The target was a DUF943 family protein from Citrobacter, possibly a single domain of it.

Target sequence: MRKYALFISSLFLLSPLAFYGWFVLTSGEHHYKRDDIFSYWLYTPDTLKIIPLISEDIDYNYDYDLDEQRTLVIITWHHVKDVAEKKTVLRDFLQQLGSSIKYDCLWIYHDPNDFSSNYHRYCVYQKSDILELEFVERVK

Starting nanobody, numbered sequentially along the chain: DVQLQASGGGSVQAGGSLRLSCVASQNVDSFRYTGWYRQVPGSQRERVALIHRDNIFYAGSVEGRFTISRDNAKNSIYLQMNNLKPEDSAVYYCRAYRGGSYWGQGTQVTVSS

Predicted starting complex, target first:
């Protein structure tokens, strides 16, 4: 058997495993911290990687809803000092991403004239000394 | 562990109204989102209405006619369906989501011409 035929056959046998591995990594719910470099880069949308520091007590939740085919990413800051000021920092960050924030949420449609198109949504939520930024991506 | 019980379906003439109810075995405000879906045999299940935190979303085909609401004291989610049309006939399912989906058993809605 030619040397390249063995190599090519090995590549074909590995492709289903690579696809399955990728599916497992990108499905379901994953909790992570910023110092988990692999999870941070894999699951965190690029727009959320440039967020200003809100507090040092931060965690991330990635969730892919198979039934809705939607990606959900939540950043949670705990023990936020001066929550009202820090919430304003987050709102200002959202205004850099888009022109219209309503009810502490920013909507970005793929086609701004077709509200049924794919979209990204960013929302800021406050509960006591906790702030959350929720990202939703709909592809459908 | 989380159980959803849907009820309120039935038969109604076109232009009529029905109110669907879904009772959860746990506090409904503990879920990331809740909603109503419907399915016609042979078709994929479609979203009708969704509550996500304080935001409400409707399918375009039901907007203005259907109203979703939540009563946290009764652990219930409701779907008020007004001005029903024959194309609204389907099995309606309530759904709660928290790291995975919990589905009700469904309730049949039939709208006659």
């Amino acid at each position: 058997m030619r040397k390249y035929a063995l190599f090519i056959s090995s590549l074909f046998l590995l492709s289903p495993l690579a696809f399955y591995g990728w599916f497992v990594l990108t499905s379901g719910e994953h909790h992570y911290k910023r110092d988990d470099i692999f999870s941070y880069w894999l699951y965190t949308p690029d727009t959320l990687k440039i967020i200003p520091l809100i507090s040092e007590d931060i965690d991330y939740n990635y969730d892919y809803d198979l039934d809705e085919q939607r990606t959900l990413v939540i950043i949670t800051w705990h023990h936020v000092k001066d929550v009202a000021e820090k919430k304003t920092v987050l709102r200002d960050f959202l205004q850099q991403l888009g022109s219209s924030i309503k009810y502490d949420c920013l909507w970005i449609y793929h086609d701004p004239n077709d509200f049924s198109s794919n979209y990204h949504r960013y929302c800021v939520y406050q509960k006591s000394d906790i702030l959350e930024l929720e990202f939703v991506e709909r592809v459908k | 562990d989380v159980q959803l019980q849907a009820s309120g379906g039935g038969s109604v003439q076109a232009g009529g109204s029905l109110r669907l109810s879904c009772v959860a075995s746990q506090n409904v405000d503990s879920f990331r989102y809740t909603g109503w879906y419907r399915q016609v045999p042979g078709s994929q299940r479609e979203r009708v209405a969704l509550i996500h935190r304080d935001n409400i979303f409707y399918a375009g085909s039901v907007e203005g006619r259907f109203t979703i609401s939540r009563d946290n004291a009764k652990n219930s989610i409701y779907l008020q369906m007004n001005n029903l049309k024959p194309e609204d006939s389907a099995v309606y399912y309530c759904r709660a989501y928290r790291g995975g989906s919990y589905w009700g058993q469904g309730t049949q809605v039939t709208v006659s011409s």

All structures and effects on binding described here were computed, and none was tested by experiment.

## Mutant 1: S101I

The starting nanobody served as the first template. Its S101, in CDR3, hydrogen-bonded to target D67 and was replaced by isoleucine. The mutant was expected to be a weaker binder. No reliable complex emerged, possibly because a hydrophobic side chain was poorly suited to lie beside a carboxylate.

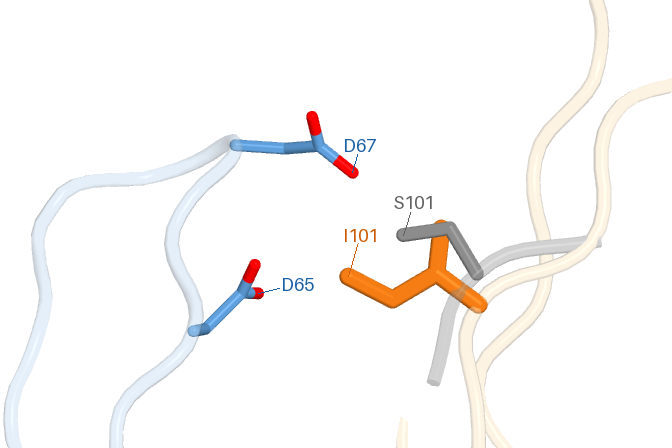
S101I overlaid on the template's pose near target D65 and D67, with the old side chain gray, the new one orange and target residues blue. Each close-up shows one of several predicted models, with close polar atoms joined by dashes; only those that persist from model to model count as bonds in the text.

## Mutant 2: H52R and R95N

In the binder's CDR2, H52 hydrogen-bonded to target R121 and E134, while R95 in CDR3 formed salt bridges with target D65, D67 and E68. Replacing both was expected to give a weaker binder. The mutant could not be placed with confidence. Removing a positive charge from an acidic cluster was a plausible cause, but either replacement could have been responsible.

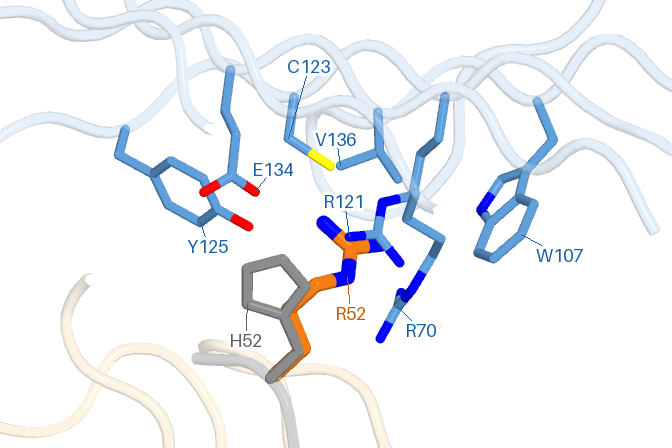
H52R overlaid on the template's pose near target R121 and E134.

## Mutant 3: H52R

Here H52R was made alone, again altering the binder's link to target R121 and E134. This too was expected to be a weaker binder. Its placement remained uncertain, so H52R was unfavorable even with binder R95 intact, perhaps because it brought a positive charge close to target R121.

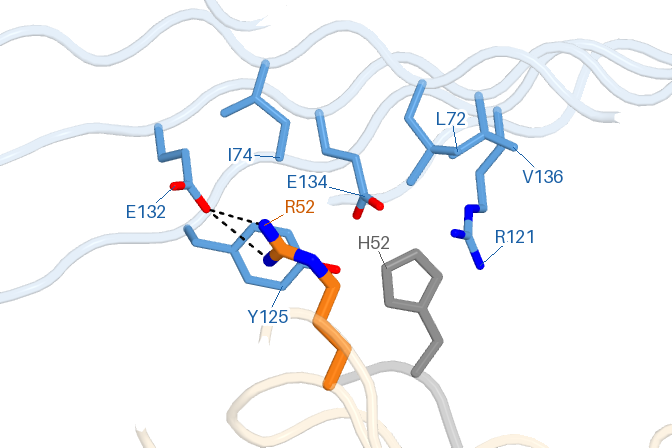
H52R with target R121, E132 and E134.

## Mutant 4: R32Y and H52W

Binder R32, in CDR1, rested against target L72, and binder H52 still linked target R121 and E134. With aromatic replacements at both sites, the mutant was expected to be a much stronger binder and became the template.

Binder Y32 hydrogen-bonded to target E29 and N61 and lay against D63, L72 and I74. Binder W52 kept a hydrogen bond to target E134 and packed against it, R70 and V136. Nearby, binder Y33 gained a hydrogen bond to target R70. Both rings probably buried more surface while retaining polar bonds, though their contributions could not be separated.

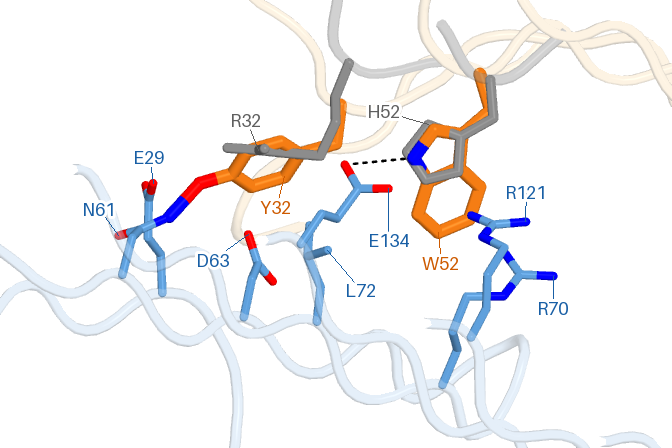
R32Y and H52W with target E29, N61, L72 and E134.

## Mutant 5: Y97H and R98N

In the binder's CDR3, Y97 covered target D63 and D65 and hydrogen-bonded to D63 and the backbone of Y64 and D65. Its neighbor R98 formed a salt bridge with target E29. A much weaker binder was expected from the double replacement. No dependable binding mode was found; the smaller ring and lost charge may together have loosened the loop's hold on this acidic surface.

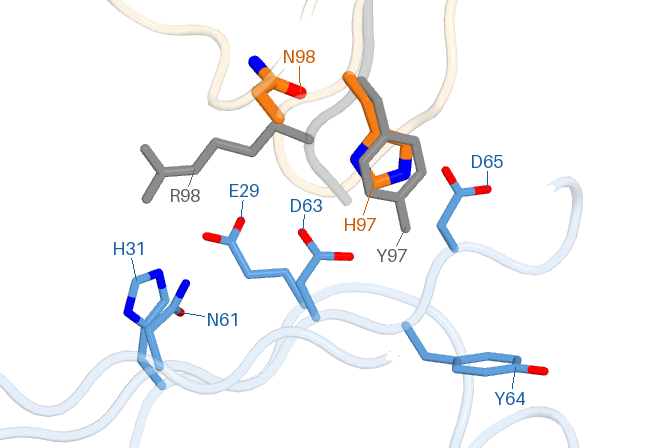
Y97H and R98N overlaid on the template's pose near target E29, D63 and D65.

## Mutant 6: Y33F

This CDR1 replacement removed only the hydroxyl of binder Y33, which hydrogen-bonded to target D65 and R70. The mutant was expected to be a much weaker binder. The complex was no longer well defined, suggesting that in this template the ring needed a polar tip between the two charged residues.

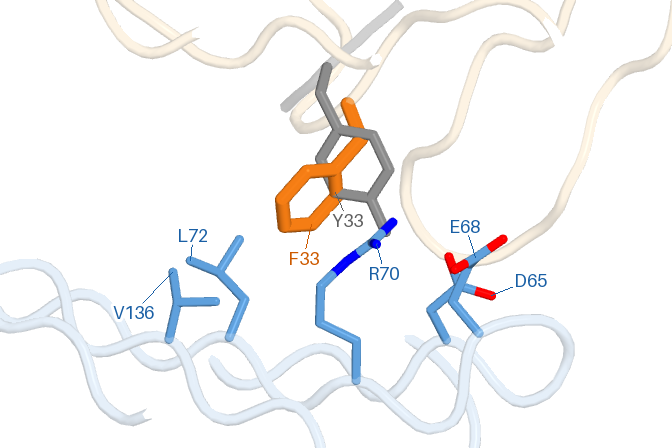
Y33F with target D65 and R70.

## Mutant 7: Y33E and L50G

Binder Y33, bonded to target D65 and R70, was replaced together with L50, a CDR2 residue without persistent target contact. The pair was expected to make a weaker binder. Binder E33 formed a salt bridge with target R70 but sat near the like charge of D65, and G50 made no lasting contact. Repulsion or loss of the ring may have outweighed the bridge, although an effect of the glycine could not be excluded.

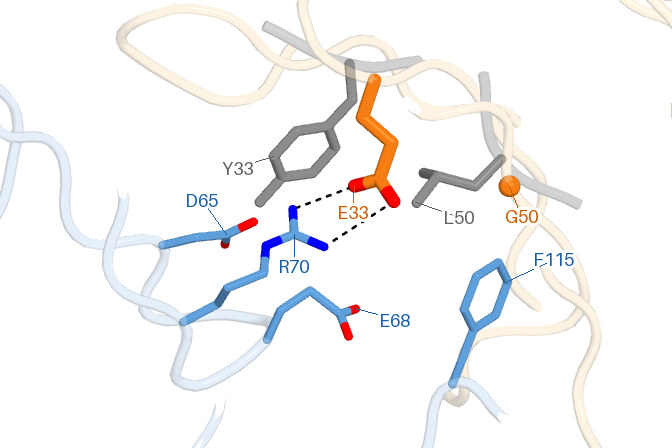
Y33E and L50G with target D65, E68 and R70.

## Mutant 8: L50E

Binder L50, which had no stable partner on the target, was changed to glutamate alone. Expected to be a stronger binder, this mutant became the template. Binder E50 formed a salt bridge with target R70, which probably outweighed its proximity to target D65. Binder W52 shifted its packing from target R70 to L72 and I74. Binder Y33 lost both hydrogen bonds, so these were evidently dispensable in the new arrangement.

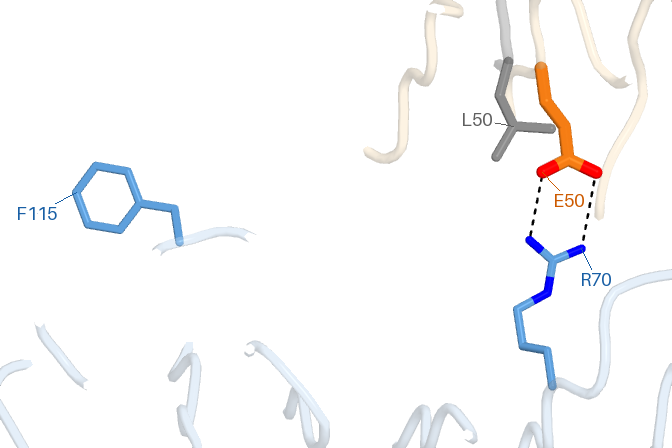
L50E with target R70 and F115.

## Mutant 9: R53Y

Binder R53, in CDR2, lay against target Y125 and formed salt bridges with E132 and E134. Tyrosine here was expected to yield a weaker binder. It retained the contact with target Y125 and hydrogen-bonded to E132, but both salt bridges disappeared. The paired glutamates apparently preferred a positive partner to a neutral one.

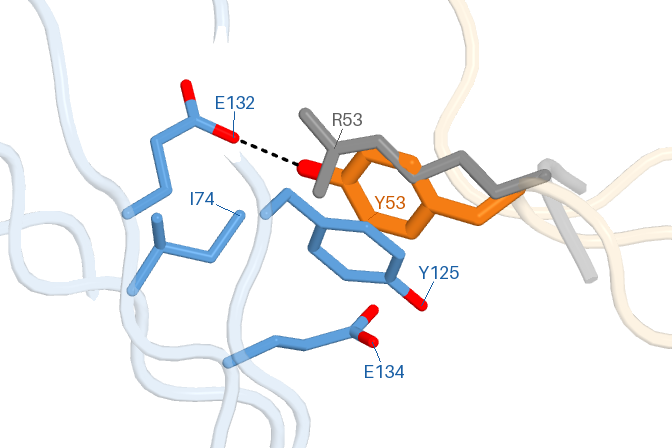
R53Y with target Y125, E132 and E134.

## Mutant 10: W52E and A59G

Both replacements lay in the binder's CDR2, where W52 packed against target L72, I74 and E134 and A59 made no consistent contact. The result was expected to be a stronger binder, and both were carried into the template.

Binder E52 formed a salt bridge with target R121, despite approaching E134, while G59 remained without a steady partner. Binder F57 gained contact with target W107, and framework R47 lost its bridge to target E68. Charge pairing with R121 would fit the earlier H52R result, but the glycine might also have helped by altering the backbone.

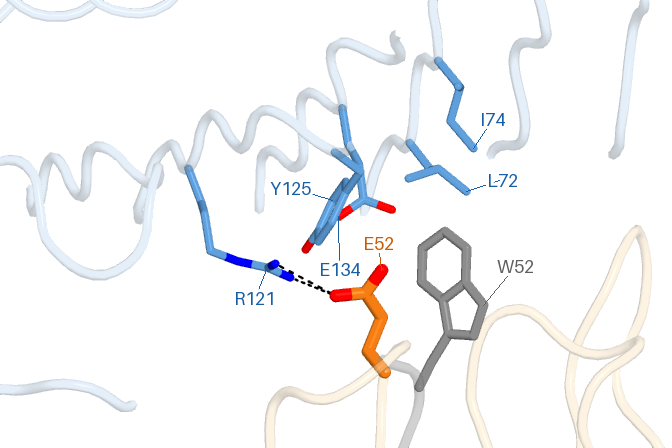
W52E with target R121, Y125 and E134.

## Mutant 11: F57A

The ring of binder F57, in CDR2, rested on target W107 and was cut back to a methyl group. The mutant was expected to be about as strong a binder as the template, which was retained. Binder A57 had no lasting target contact, while Y33 regained its hydrogen bond to target R70. Either the ring contributed little or this bond offset its loss.

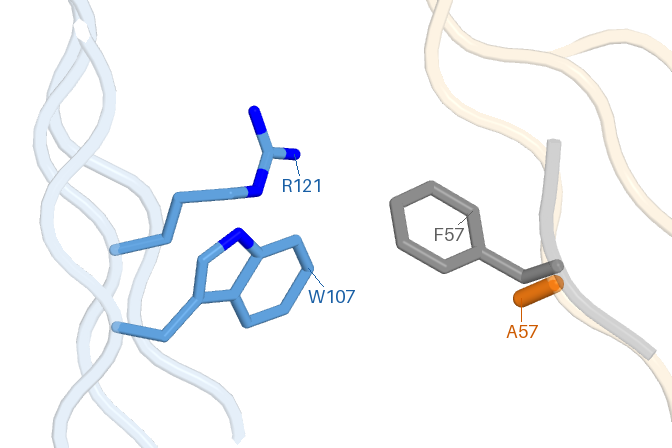
F57A with target W107 and R121.

## Mutant 12: Y33G

Binder Y33 now packed against target R70, and glycine removed its side chain entirely. A much weaker binder was expected. No convincing complex was obtained. Even without its earlier hydrogen bonds, the tyrosine probably filled space at the interface or steadied CDR1.

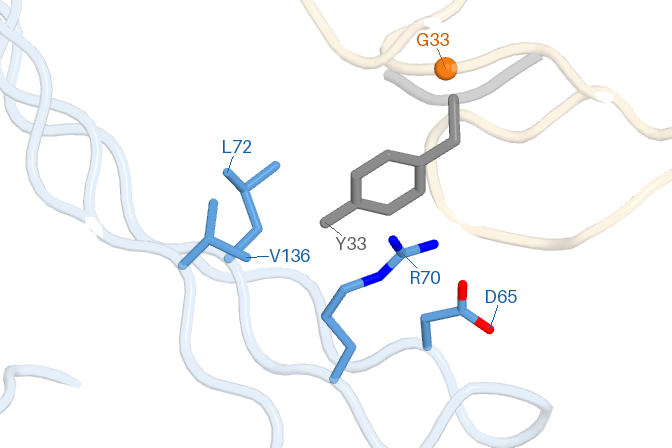
Y33G overlaid on the template's pose near target D65, R70 and L72.

## Mutant 13: Y32L and E52Y

Binder Y32 hydrogen-bonded to target E29 and N61 and covered D63, L72 and I74, while binder E52 paired with target R121. Changing both was expected to produce a much weaker binder. Binder L32 touched only target L72. Binder Y52 packed against target R121 and E134 and hydrogen-bonded to the latter, but the salt bridge was gone. Because tryptophan had been tolerated at position 52, the diminished contacts at 32 were a plausible cause, though neither replacement was isolated.

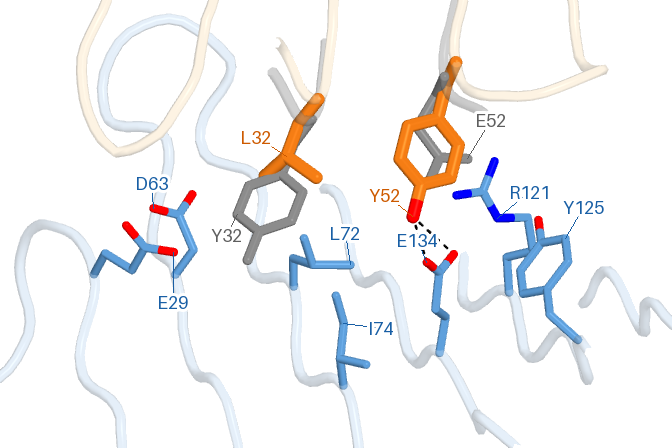
Y32L and E52Y with target E29, L72, R121 and E134.

## Mutant 14: F57V

Binder F57, still resting on target W107, was replaced by valine. This mutant was expected to be a stronger binder and was adopted as the template. Binder V57 touched both target W107 and S116. Binder R47 gained a hydrogen bond to target Y119 and contact with R138, whereas binder S101 lost its bond to target D67. Valine may have permitted a closer fit than phenylalanine while keeping the packing that alanine lacked.

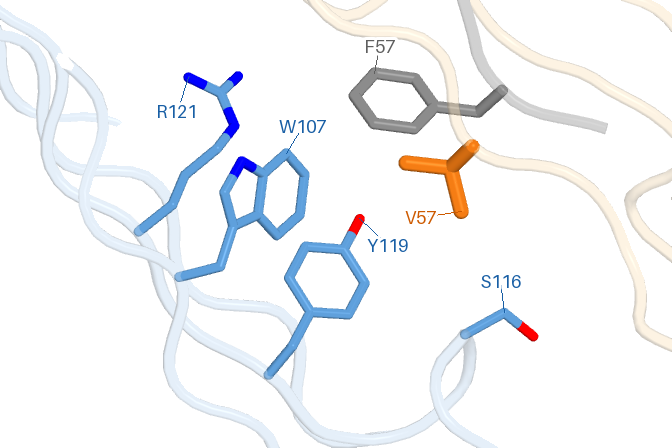
F57V with target W107, S116 and Y119.

## Mutant 15: Y33R

Binder Y33, lying against target R70 and L72, was changed to arginine. The expectation was a much weaker binder. The mutant had no well-supported position on the target. As with the other replacements here, tyrosine's particular shape and polarity were lost, and repulsion from target R70 may have added to the cost.

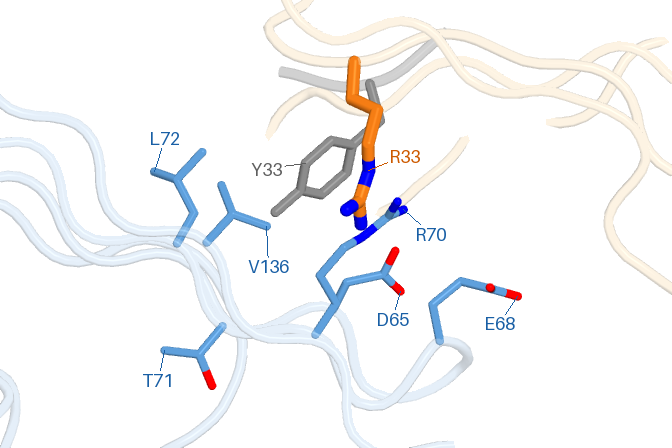
Y33R overlaid on the template's pose near target R70 and L72.

## Mutant 16: R95E and Y97H

Binder R95 formed salt bridges with target D65 and D67, although it lay near R70. Binder Y97 covered target D63 and D65 and hydrogen-bonded to D63 and the Y64 backbone. Together, the replacements were expected to give a much weaker binder. No reliable complex was modeled. Reversing the charge beside two aspartates was probably unfavorable, but Y97H, also present in mutant 5, could have shared the responsibility.

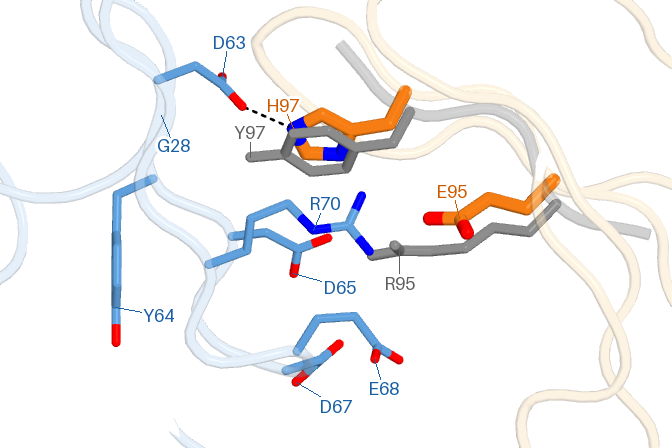
R95E and Y97H with target D63, D65 and D67.

## Interface preferences

The best design overall was mutant 14, carrying R32Y, L50E, H52E, F57V and A59G relative to the start. It had a confidently modeled interface and was expected to be a much stronger binder than the starting nanobody.

Final sequence: DVQLQASGGGSVQAGGSLRLSCVASQNVDSFYYTGWYRQVPGSQRERVAEIERDNIVYGGSVEGRFTISRDNAKNSIYLQMNNLKPEDSAVYYCRAYRGGSYWGQGTQVTVSS

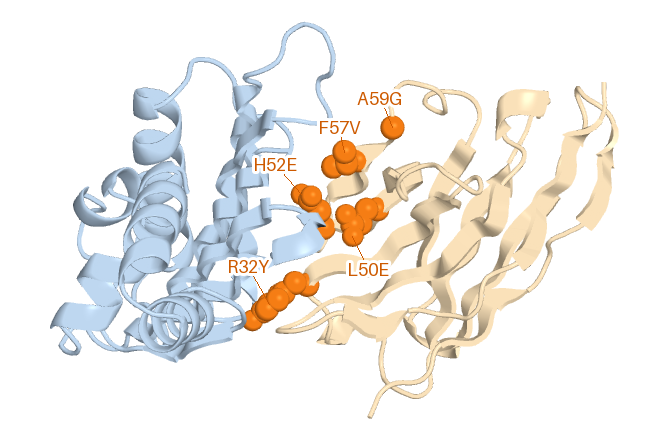
The final complex, with the target pale blue, the binder pale orange and side chains that differ from the start as orange spheres.

The predictions favored matching charges locally across a mixed surface. Binder E50 and E52 paired with target R70 and R121, while binder R53 met target E132 and E134. In CDR3, binder R95 faced target D65 and D67, R98 faced target E29, and Y97 covered target D63 and D65, although these three were only ever replaced in combination.

The predictions also favored tyrosines at binder positions 32 and 33, the first combining hydrogen bonds to target E29 and N61 with packing on L72 and I74, the second lying against target R70 and L72. Against target W107, a medium-sized hydrophobic residue, valine, was preferred at binder position 57. The role of binder G59 remained unresolved. The changes to avoid were replacing binder Y33, even with phenylalanine, placing arginine at 52, exchanging the charge at 53 for a neutral ring, and introducing isoleucine at 101 beside the target's acidic cluster.